Substitutions in a nanobody against nucleoside 2-deoxyribosyltransferase

The nanobody covers a patch of nucleoside 2-deoxyribosyltransferase made mostly of loops, where exposed hydrophobic side chains lie beside an aspartate. All structures and binding effects here are computed rather than measured, and may be mistaken. Numbering is sequential along each chain.

Target: MMKFFVSGKVGVEGDVRAAMKALRAAGHEITFDWTTIDHLRPYDENAAASREAAVKESRGVKDADVLIVLSHDRGVGMYVELGIAIGSGVPVRVVTNVESRTMFFHHPLVKKVDSLEEILKEFEK

Starting nanobody: EVQLVESGGGTVQPGGSLRLSCEVSGTDLIILRGGWDRQAPGKQRELVATIFPGSSTNYADSVKGRFAISRDKDKNTVYLEMNNLKPEDTAVYYCDVKLLNLITGKWSDSWGQGTQVTVSS

Backbone model:
Amino acid sequence: MMKFFVSGKVGVEGDVRAAMKALRAAGHEITFDWTTIDHLRPYDENAAASREAAVKESRGVKDADVLIVLSHDRGVGMYVELGIAIGSGVPVRVVTNVESRTMFFHHPLVKKVDSLEEILKEFEK
Amino acid sequence: EVQLVESGGGTVQPGGSLRLSCEVSGTDLIILRGGWDRQAPGKQRELVATIFPGSSTNYADSVKGRFAISRDKDKNTVYLEMNNLKPEDTAVYYCDVKLLNLITGKWSDSWGQGTQVTVSS
Repeated sequence: MMKFFVSGKVGVEGDVRAAMKALRAAGHEITFDWTTIDHLRPYDENAAASREAAVKESRGVKDADVLIVLSHDRGVGMYVELGIAIGSGVPVRVVTNVESRTMFFHHPLVKKVDSLEEILKEFEK
Repeated sequence: EVQLVESGGGTVQPGGSLRLSCEVSGTDLIILRGGWDRQAPGKQRELVATIFPGSSTNYADSVKGRFAISRDKDKNTVYLEMNNLKPEDTAVYYCDVKLLNLITGKWSDSWGQGTQVTVSS
């Protein structure tokens, strides 16, 4: 049993939840399900809730055994999560092969994979 | 070159405690999986405990509740706290790690030379 954080952008929560379901079915745990957090934008108008979410998400990435990124070319938050994972020594697996917008996708902790099934196979034993 | 420095072994009475340490030398290595195996005389090597990057842990049933694995990422060190030690815990304990080399990007498995733990009255 390992712990995962699944990163994705707003608008693809269904894909994120499907990935989390598959990980749980394989006997793994999710460190934090950010898809349960409602409307924080505009962030400055929702500062207290944004603070809580930021702490929970950053801890969720830091405490993960693996960070899964379902899309890496969207959303500022995903790049922050990538940075937290790298700084915390947490392996990162990126499921999509869209353009890299930062040199950090080439960090040795970060690997691109074709599918979630590849991640499940890598970490089943 | 990778070197593992194991310490903390020794002889204790039943019910005693020891703390094993395994330090991975080098600043360009990340421990992806830390662990301890043990081998008693005439027995096969067995997995004792494992720790992963997010501090997920697994234990052999024979040590659950008595042993605790932990890590210090800043020191690249894995610890095994052994409490309520019993004569059957007598063995050579081996640090067993999976490492990522930040220069080459490659994974490798490494293990230590072993440290003797003896529990006797």

At the start, the binder's CDR2 lies across target Met2, Ala64, Asp65 and Pro91. CDR1 meets target Gly89 and Leu109, CDR3 covers Pro108 and Leu109, and framework Lys73 hydrogen-bonds to the backbone of target Ser88. Each trial alters the incumbent, the best design so far.

Trial 1. Scored leucine in place of binder Gly105. Verdict: a predicted loss. This CDR3 glycine only grazes target Pro108, and with leucine the binding pose becomes uncertain. The loop may need glycine's flexibility or small size.

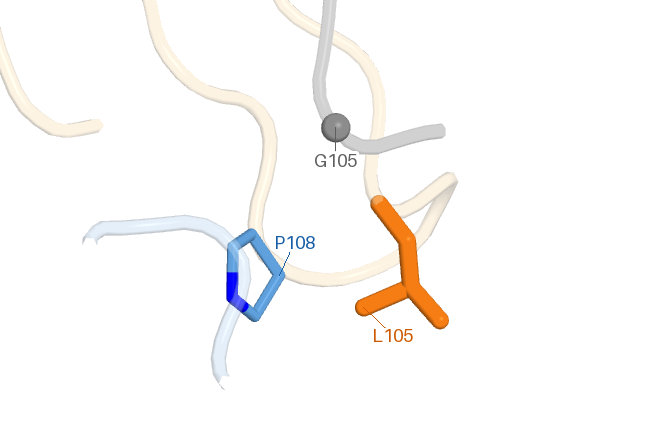
Leucine in place of Gly105 near target Pro108, with the old side chain gray, the new one orange and target residues blue. These views use one predicted model apiece and draw its polar contacts as dashes; some don't hold up in repeat predictions, and the text doesn't count them.

Trial 2. With histidine in place of Ser56, phenylalanine in place of Leu100 and alanine in place of Gly105, the binder is predicted to be far worse. In the incumbent, Ser56 hydrogen-bonds to target Asp65 and Leu100 rests on target Pro108 and Leu109. The variant has no reliable pose, and any of the three larger residues could be responsible.

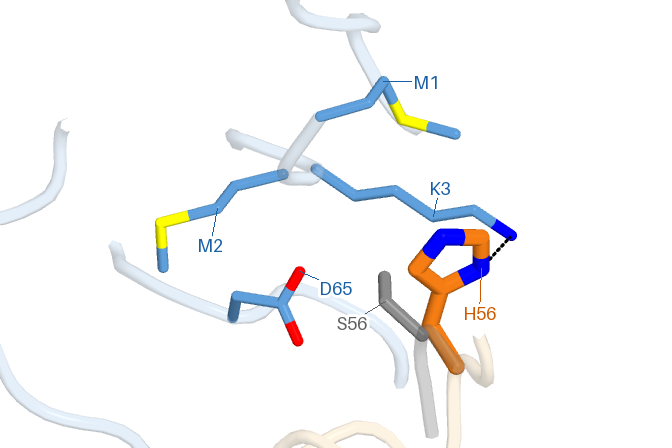
Histidine in place of Ser56, with target Met1, Met2, Lys3 and Asp65.

Trial 3. Glutamate in place of Leu32 and tyrosine in place of Gly54 on the binder: predicted binding falls far below the incumbent's. Leu32 brushes target Pro91 and Leu109, while the Gly54 backbone hydrogen-bonds to target Ala64 and Asp65. No dependable pose emerges. A charge beside hydrophobic residues and a ring where the backbone approaches closely are both plausible causes.

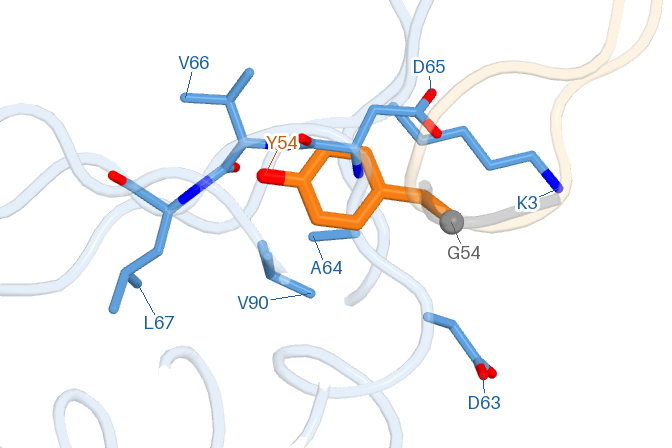
Tyrosine in place of Gly54, laid onto the earlier pose, with target residues including Lys3, Ala64 and Asp65.

Trial 4. Scored asparagine in place of binder Leu100. Verdict: a large predicted loss. Leucine covers target Pro108 and Leu109, whereas the asparagine variant cannot be placed with confidence. The two side chains are similar in size, which suggests that this spot needs a hydrophobic partner.

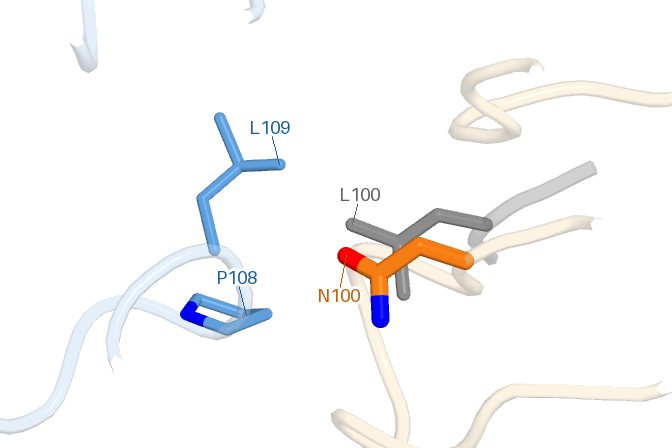
Asparagine in place of Leu100, with target Pro108 and Leu109.

Trial 5. With arginine in place of Pro53 and glycine in place of Ser55, a far worse binder is expected. Pro53 nestles against target Asp65 and Pro91, and Ser55 only skims Asp65. Although arginine could in principle pair with the aspartate, the pose becomes unreliable, perhaps for lack of room.

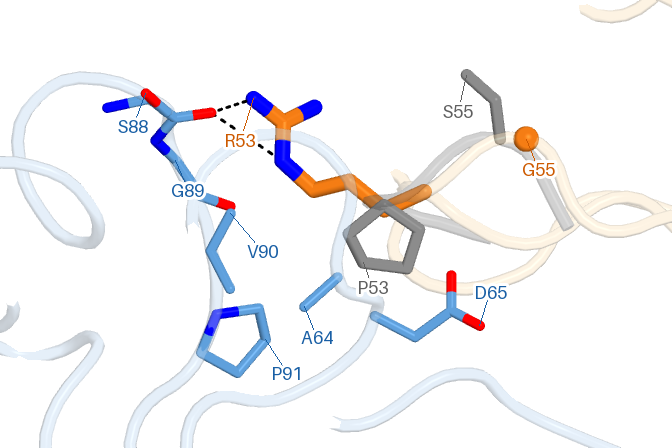
Arginine in place of Pro53 and glycine in place of Ser55, with target residues including Asp65 and Pro91.

Trial 6. Aspartate in place of Ser55, tyrosine in place of Ser56 and valine in place of Leu102 on the binder: predicted binding drops sharply. No trustworthy pose remains. The substitutions put a like charge near target Asp65, replace the serine bonded to it and shorten a side chain resting on target Pro108. Their effects cannot be separated.

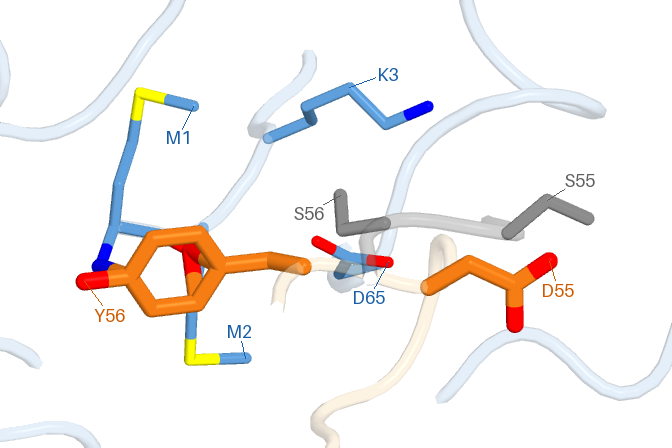
Tyrosine in place of Ser56 and aspartate in place of Ser55, with target Met1, Met2, Lys3 and Asp65.

Trial 7. Scored glycine in place of binder Ser55. Verdict: a predicted gain. Like serine, glycine makes only glancing contact with target Asp65, but neighbouring Gly54 acquires a backbone hydrogen bond to target Lys3. Added flexibility may let CDR2 settle more closely. The result also points to Arg53 as the problem in trial 5. Gly55 is carried forward.

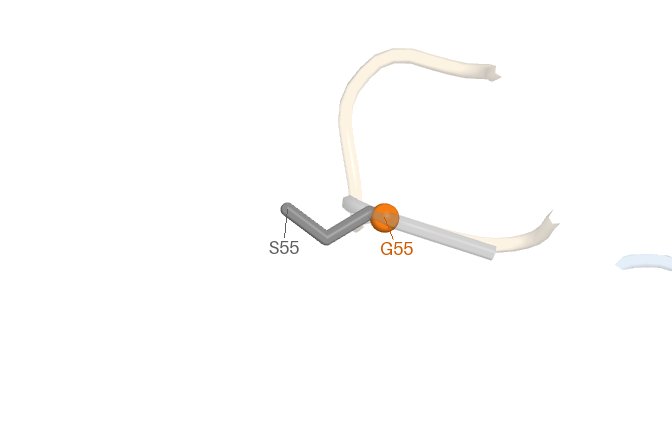
Glycine in place of Ser55, with no target residue close enough to be drawn.

Trial 8. With alanine in place of Pro53, threonine in place of Ser56 and arginine in place of Leu102, the binder is modelled as far worse. The original residues contact target Pro91, Asp65 and Pro108, respectively, and the variant has no convincing pose. Branching at 56 or a charge against Pro108 could be costly, but no substitution is isolated.

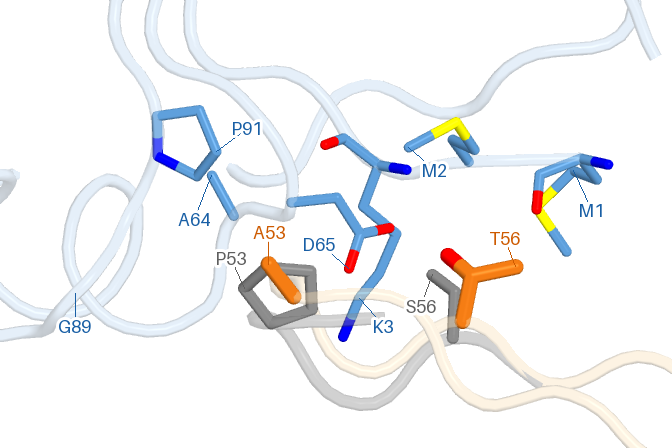
Alanine in place of Pro53 and threonine in place of Ser56, laid onto the earlier pose, with target residues including Asp65 and Pro91.

Trial 9. Tyrosine in place of Arg33 on the binder: predicted binding goes down against the incumbent. The CDR1 arginine has no lasting target contact, and tyrosine reaches target Lys125. However, binder Gly54 loses its backbone hydrogen bond to target Ala64, which may outweigh the new packing in this design.

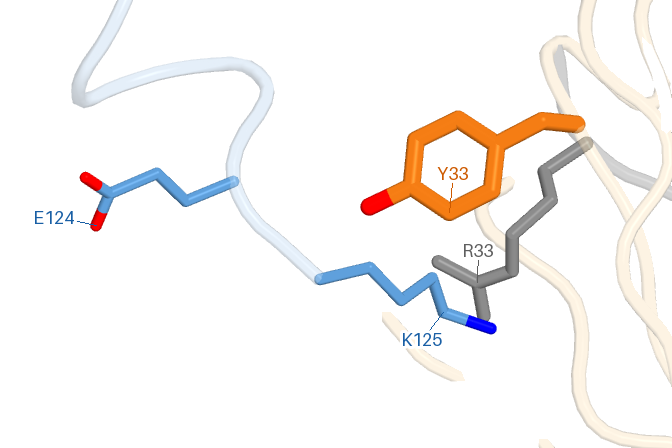
Tyrosine in place of Arg33, with target Glu124 and Lys125.

Trial 10. Scored isoleucine in place of Leu32 and tyrosine in place of Trp107 on the binder. Verdict: a predicted gain. Ile32 packs against target Pro91, which leucine only brushes. Where tryptophan has no consistent contact, Tyr107 hydrogen-bonds to target Arg93 and lies against target Lys111. Tyrosine suits such neighbours, offering a hydroxyl to arginine and a ring to lysine's hydrocarbon stem. Either substitution may contribute, and both are kept.

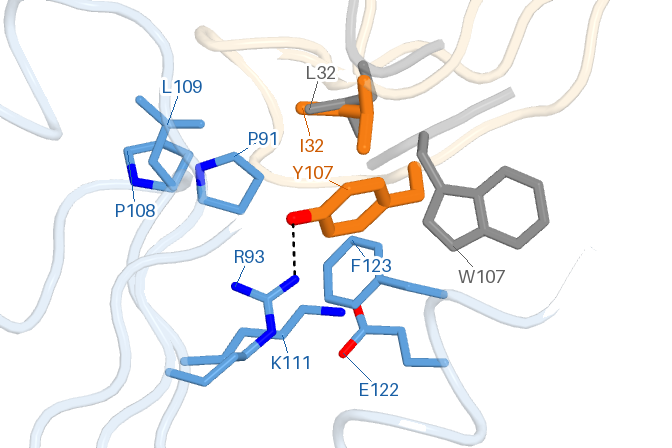
Tyrosine in place of Trp107 and isoleucine in place of Leu32, with target residues including Pro91, Arg93 and Lys111.

Trial 11. With alanine in place of Phe52 and histidine in place of Pro53, the prediction is a far worse binder. Phe52 covers target Met2 and Asp65, and Pro53 meets Asp65 and Pro91. The pose becomes uncertain, possibly through removing the ring at 52, crowding position 53, or both.

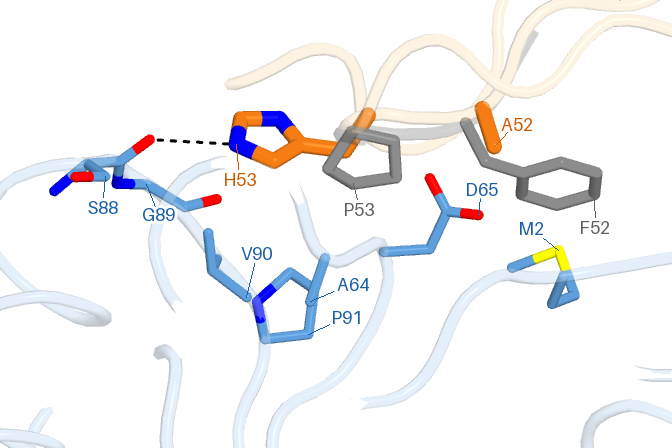
Histidine in place of Pro53 and alanine in place of Phe52, with target residues including Met2, Asp65 and Pro91.

Trial 12. Valine in place of Leu100 on the binder: predicted binding goes up against the incumbent. Valine preserves the packing on target Pro108 and Leu109, and binder Tyr107 adds a hydrogen bond to the Pro108 backbone. Unlike asparagine, valine keeps the site hydrophobic, and its shorter reach may let CDR3 move closer. Val100 joins the incumbent.

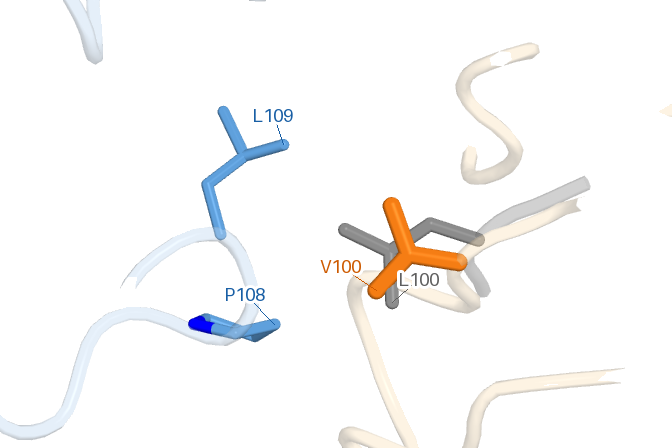
Valine in place of Leu100, with target Pro108 and Leu109.

Trial 13. Scored proline in place of Ser56 and arginine in place of Lys98 on the binder. Verdict: a large predicted loss. Ser56 now hydrogen-bonds to target Asp65 and the backbone of target Lys3, while Lys98 only grazes target Glu122. The variant lacks a reliable pose. Proline, with neither hydroxyl nor backbone NH, is the likelier cause, though it is not tested alone.

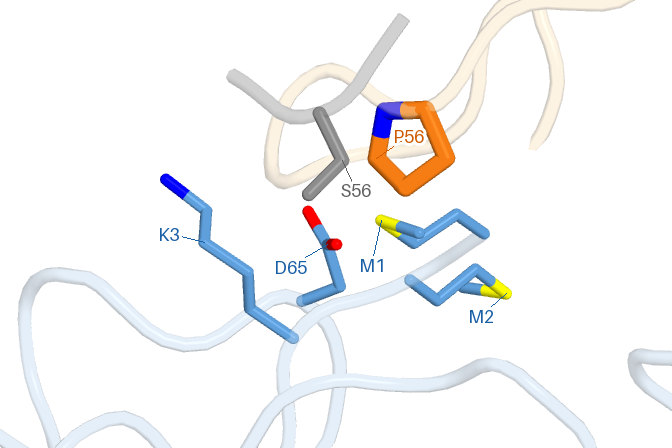
Proline in place of Ser56, with target Met1, Met2, Lys3 and Asp65.

Trial 14. With tyrosine in place of Arg33, alanine in place of Pro53 and glutamate in place of Lys106, the binder is predicted to be better. Arg33 by now sits against the like charge of target Lys125; tyrosine removes that pairing and packs on target Phe123 and Lys125. Ala53 keeps proline's contact with target Asp65 but not Pro91, and neither residue at 106 holds a target contact.

Elsewhere, binder Ile32 reaches Phe123, Phe52 reaches Lys125 and the Ser56 backbone bonds to Asp65, while binder Asn58 loses its bond to the backbone of target Met1. Tyr33 and Ala53 each appeared in an earlier predicted loss, so context seems to matter, and no single substitution earns the credit. All three are kept.

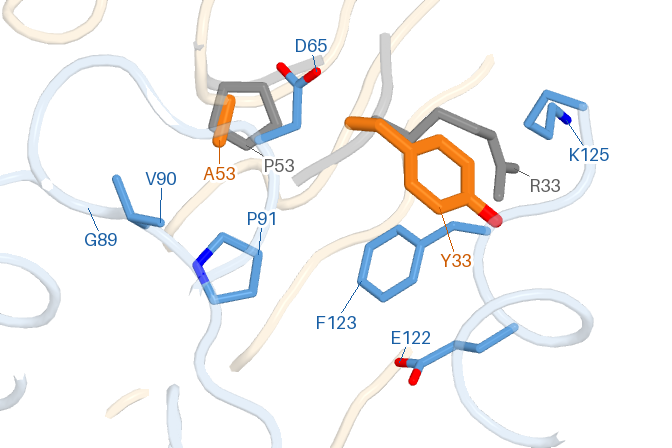
Alanine in place of Pro53 and tyrosine in place of Arg33, with target residues including Asp65, Pro91, Phe123 and Lys125.

Trial 15. Arginine in place of Tyr107 on the binder: predicted binding falls below the incumbent's. Arginine retains the contacts with target Lys111 and the Pro108 backbone, and adds a bond to the backbone of target Val110. But tyrosine's hydrogen bond to target Arg93 gives way to two neighbouring positive charges, whose repulsion probably outweighs the addition.

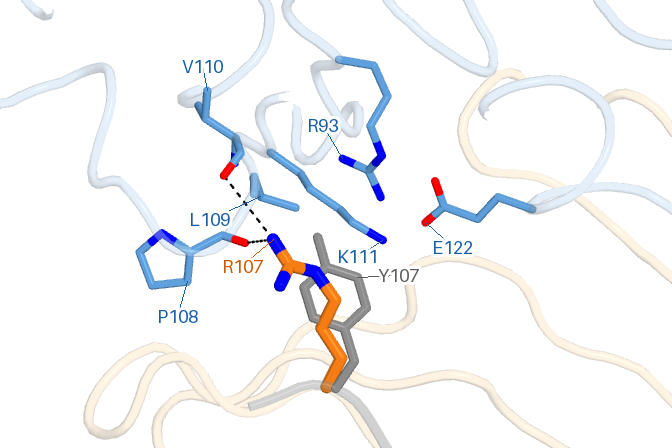
Arginine in place of Tyr107, with target residues including Arg93, Pro108, Val110 and Lys111.

Trial 16. Scored leucine in place of binder Ala53. Verdict: a large predicted loss. Alanine sits against target Asp65, whereas leucine contacts target Gly89 and Val90. Binder Gly54 loses its backbone bond to target Ala64, and Gly55 and Ser56 lose theirs to Asp65. The bulk appears to prise CDR2 away, consistent with the arginine and histidine variants here.

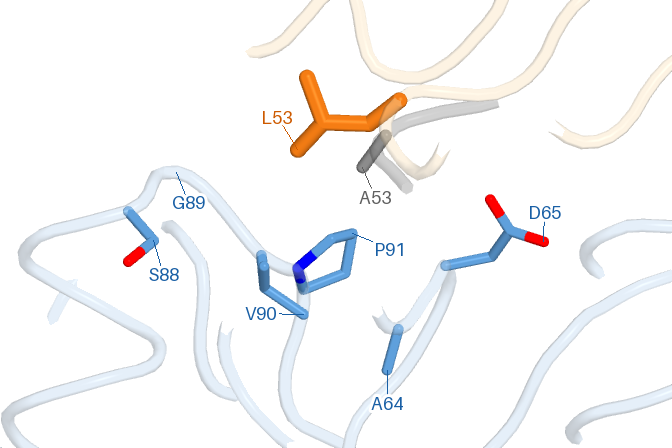
Leucine in place of Ala53, with target residues including Ala64, Asp65, Gly89 and Val90.

The best design is that of trial 14, carrying Ile32, Tyr33, Ala53, Gly55, Val100, Glu106 and Tyr107. It is predicted to bind far better than the starting nanobody, with a confidently modelled interface.

Final nanobody: EVQLVESGGGTVQPGGSLRLSCEVSGTDLIIIYGGWDRQAPGKQRELVATIFAGGSTNYADSVKGRFAISRDKDKNTVYLEMNNLKPEDTAVYYCDVKLVNLITGEYSDSWGQGTQVTVSS

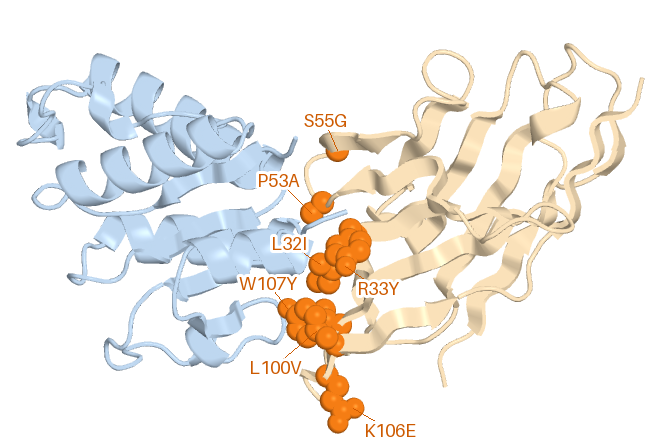
The final complex, with the target pale blue, the binder pale orange and side chains that differ from the start as orange spheres.

The predictions favor a compact CDR2 whose backbone can hydrogen-bond to target Lys3, Ala64 and Asp65: a small residue at binder position 53, glycines at 54 and 55, and serine at 56. Every variant replacing Ser56 fares far worse, though always with other substitutions present.

Around this core, they favor hydrophobic packing: binder Ile30 on target Leu109, Ile32 on Pro91 and Phe123, and Val100 and Leu102 on Pro108. The rings of binder Phe52 and, in the final context, Tyr33 cover target Phe123 and Lys125. Binder Tyr107 supplies an uncharged hydrogen-bonding partner for target Arg93, and Lys73 keeps its bond to target Ser88.

They disfavor bulk at binder position 53, leucine at 105, a polar side chain at 100 and positive charge beside target Arg93. New contacts that come at the expense of the CDR2 backbone bonds are predicted to be a poor trade.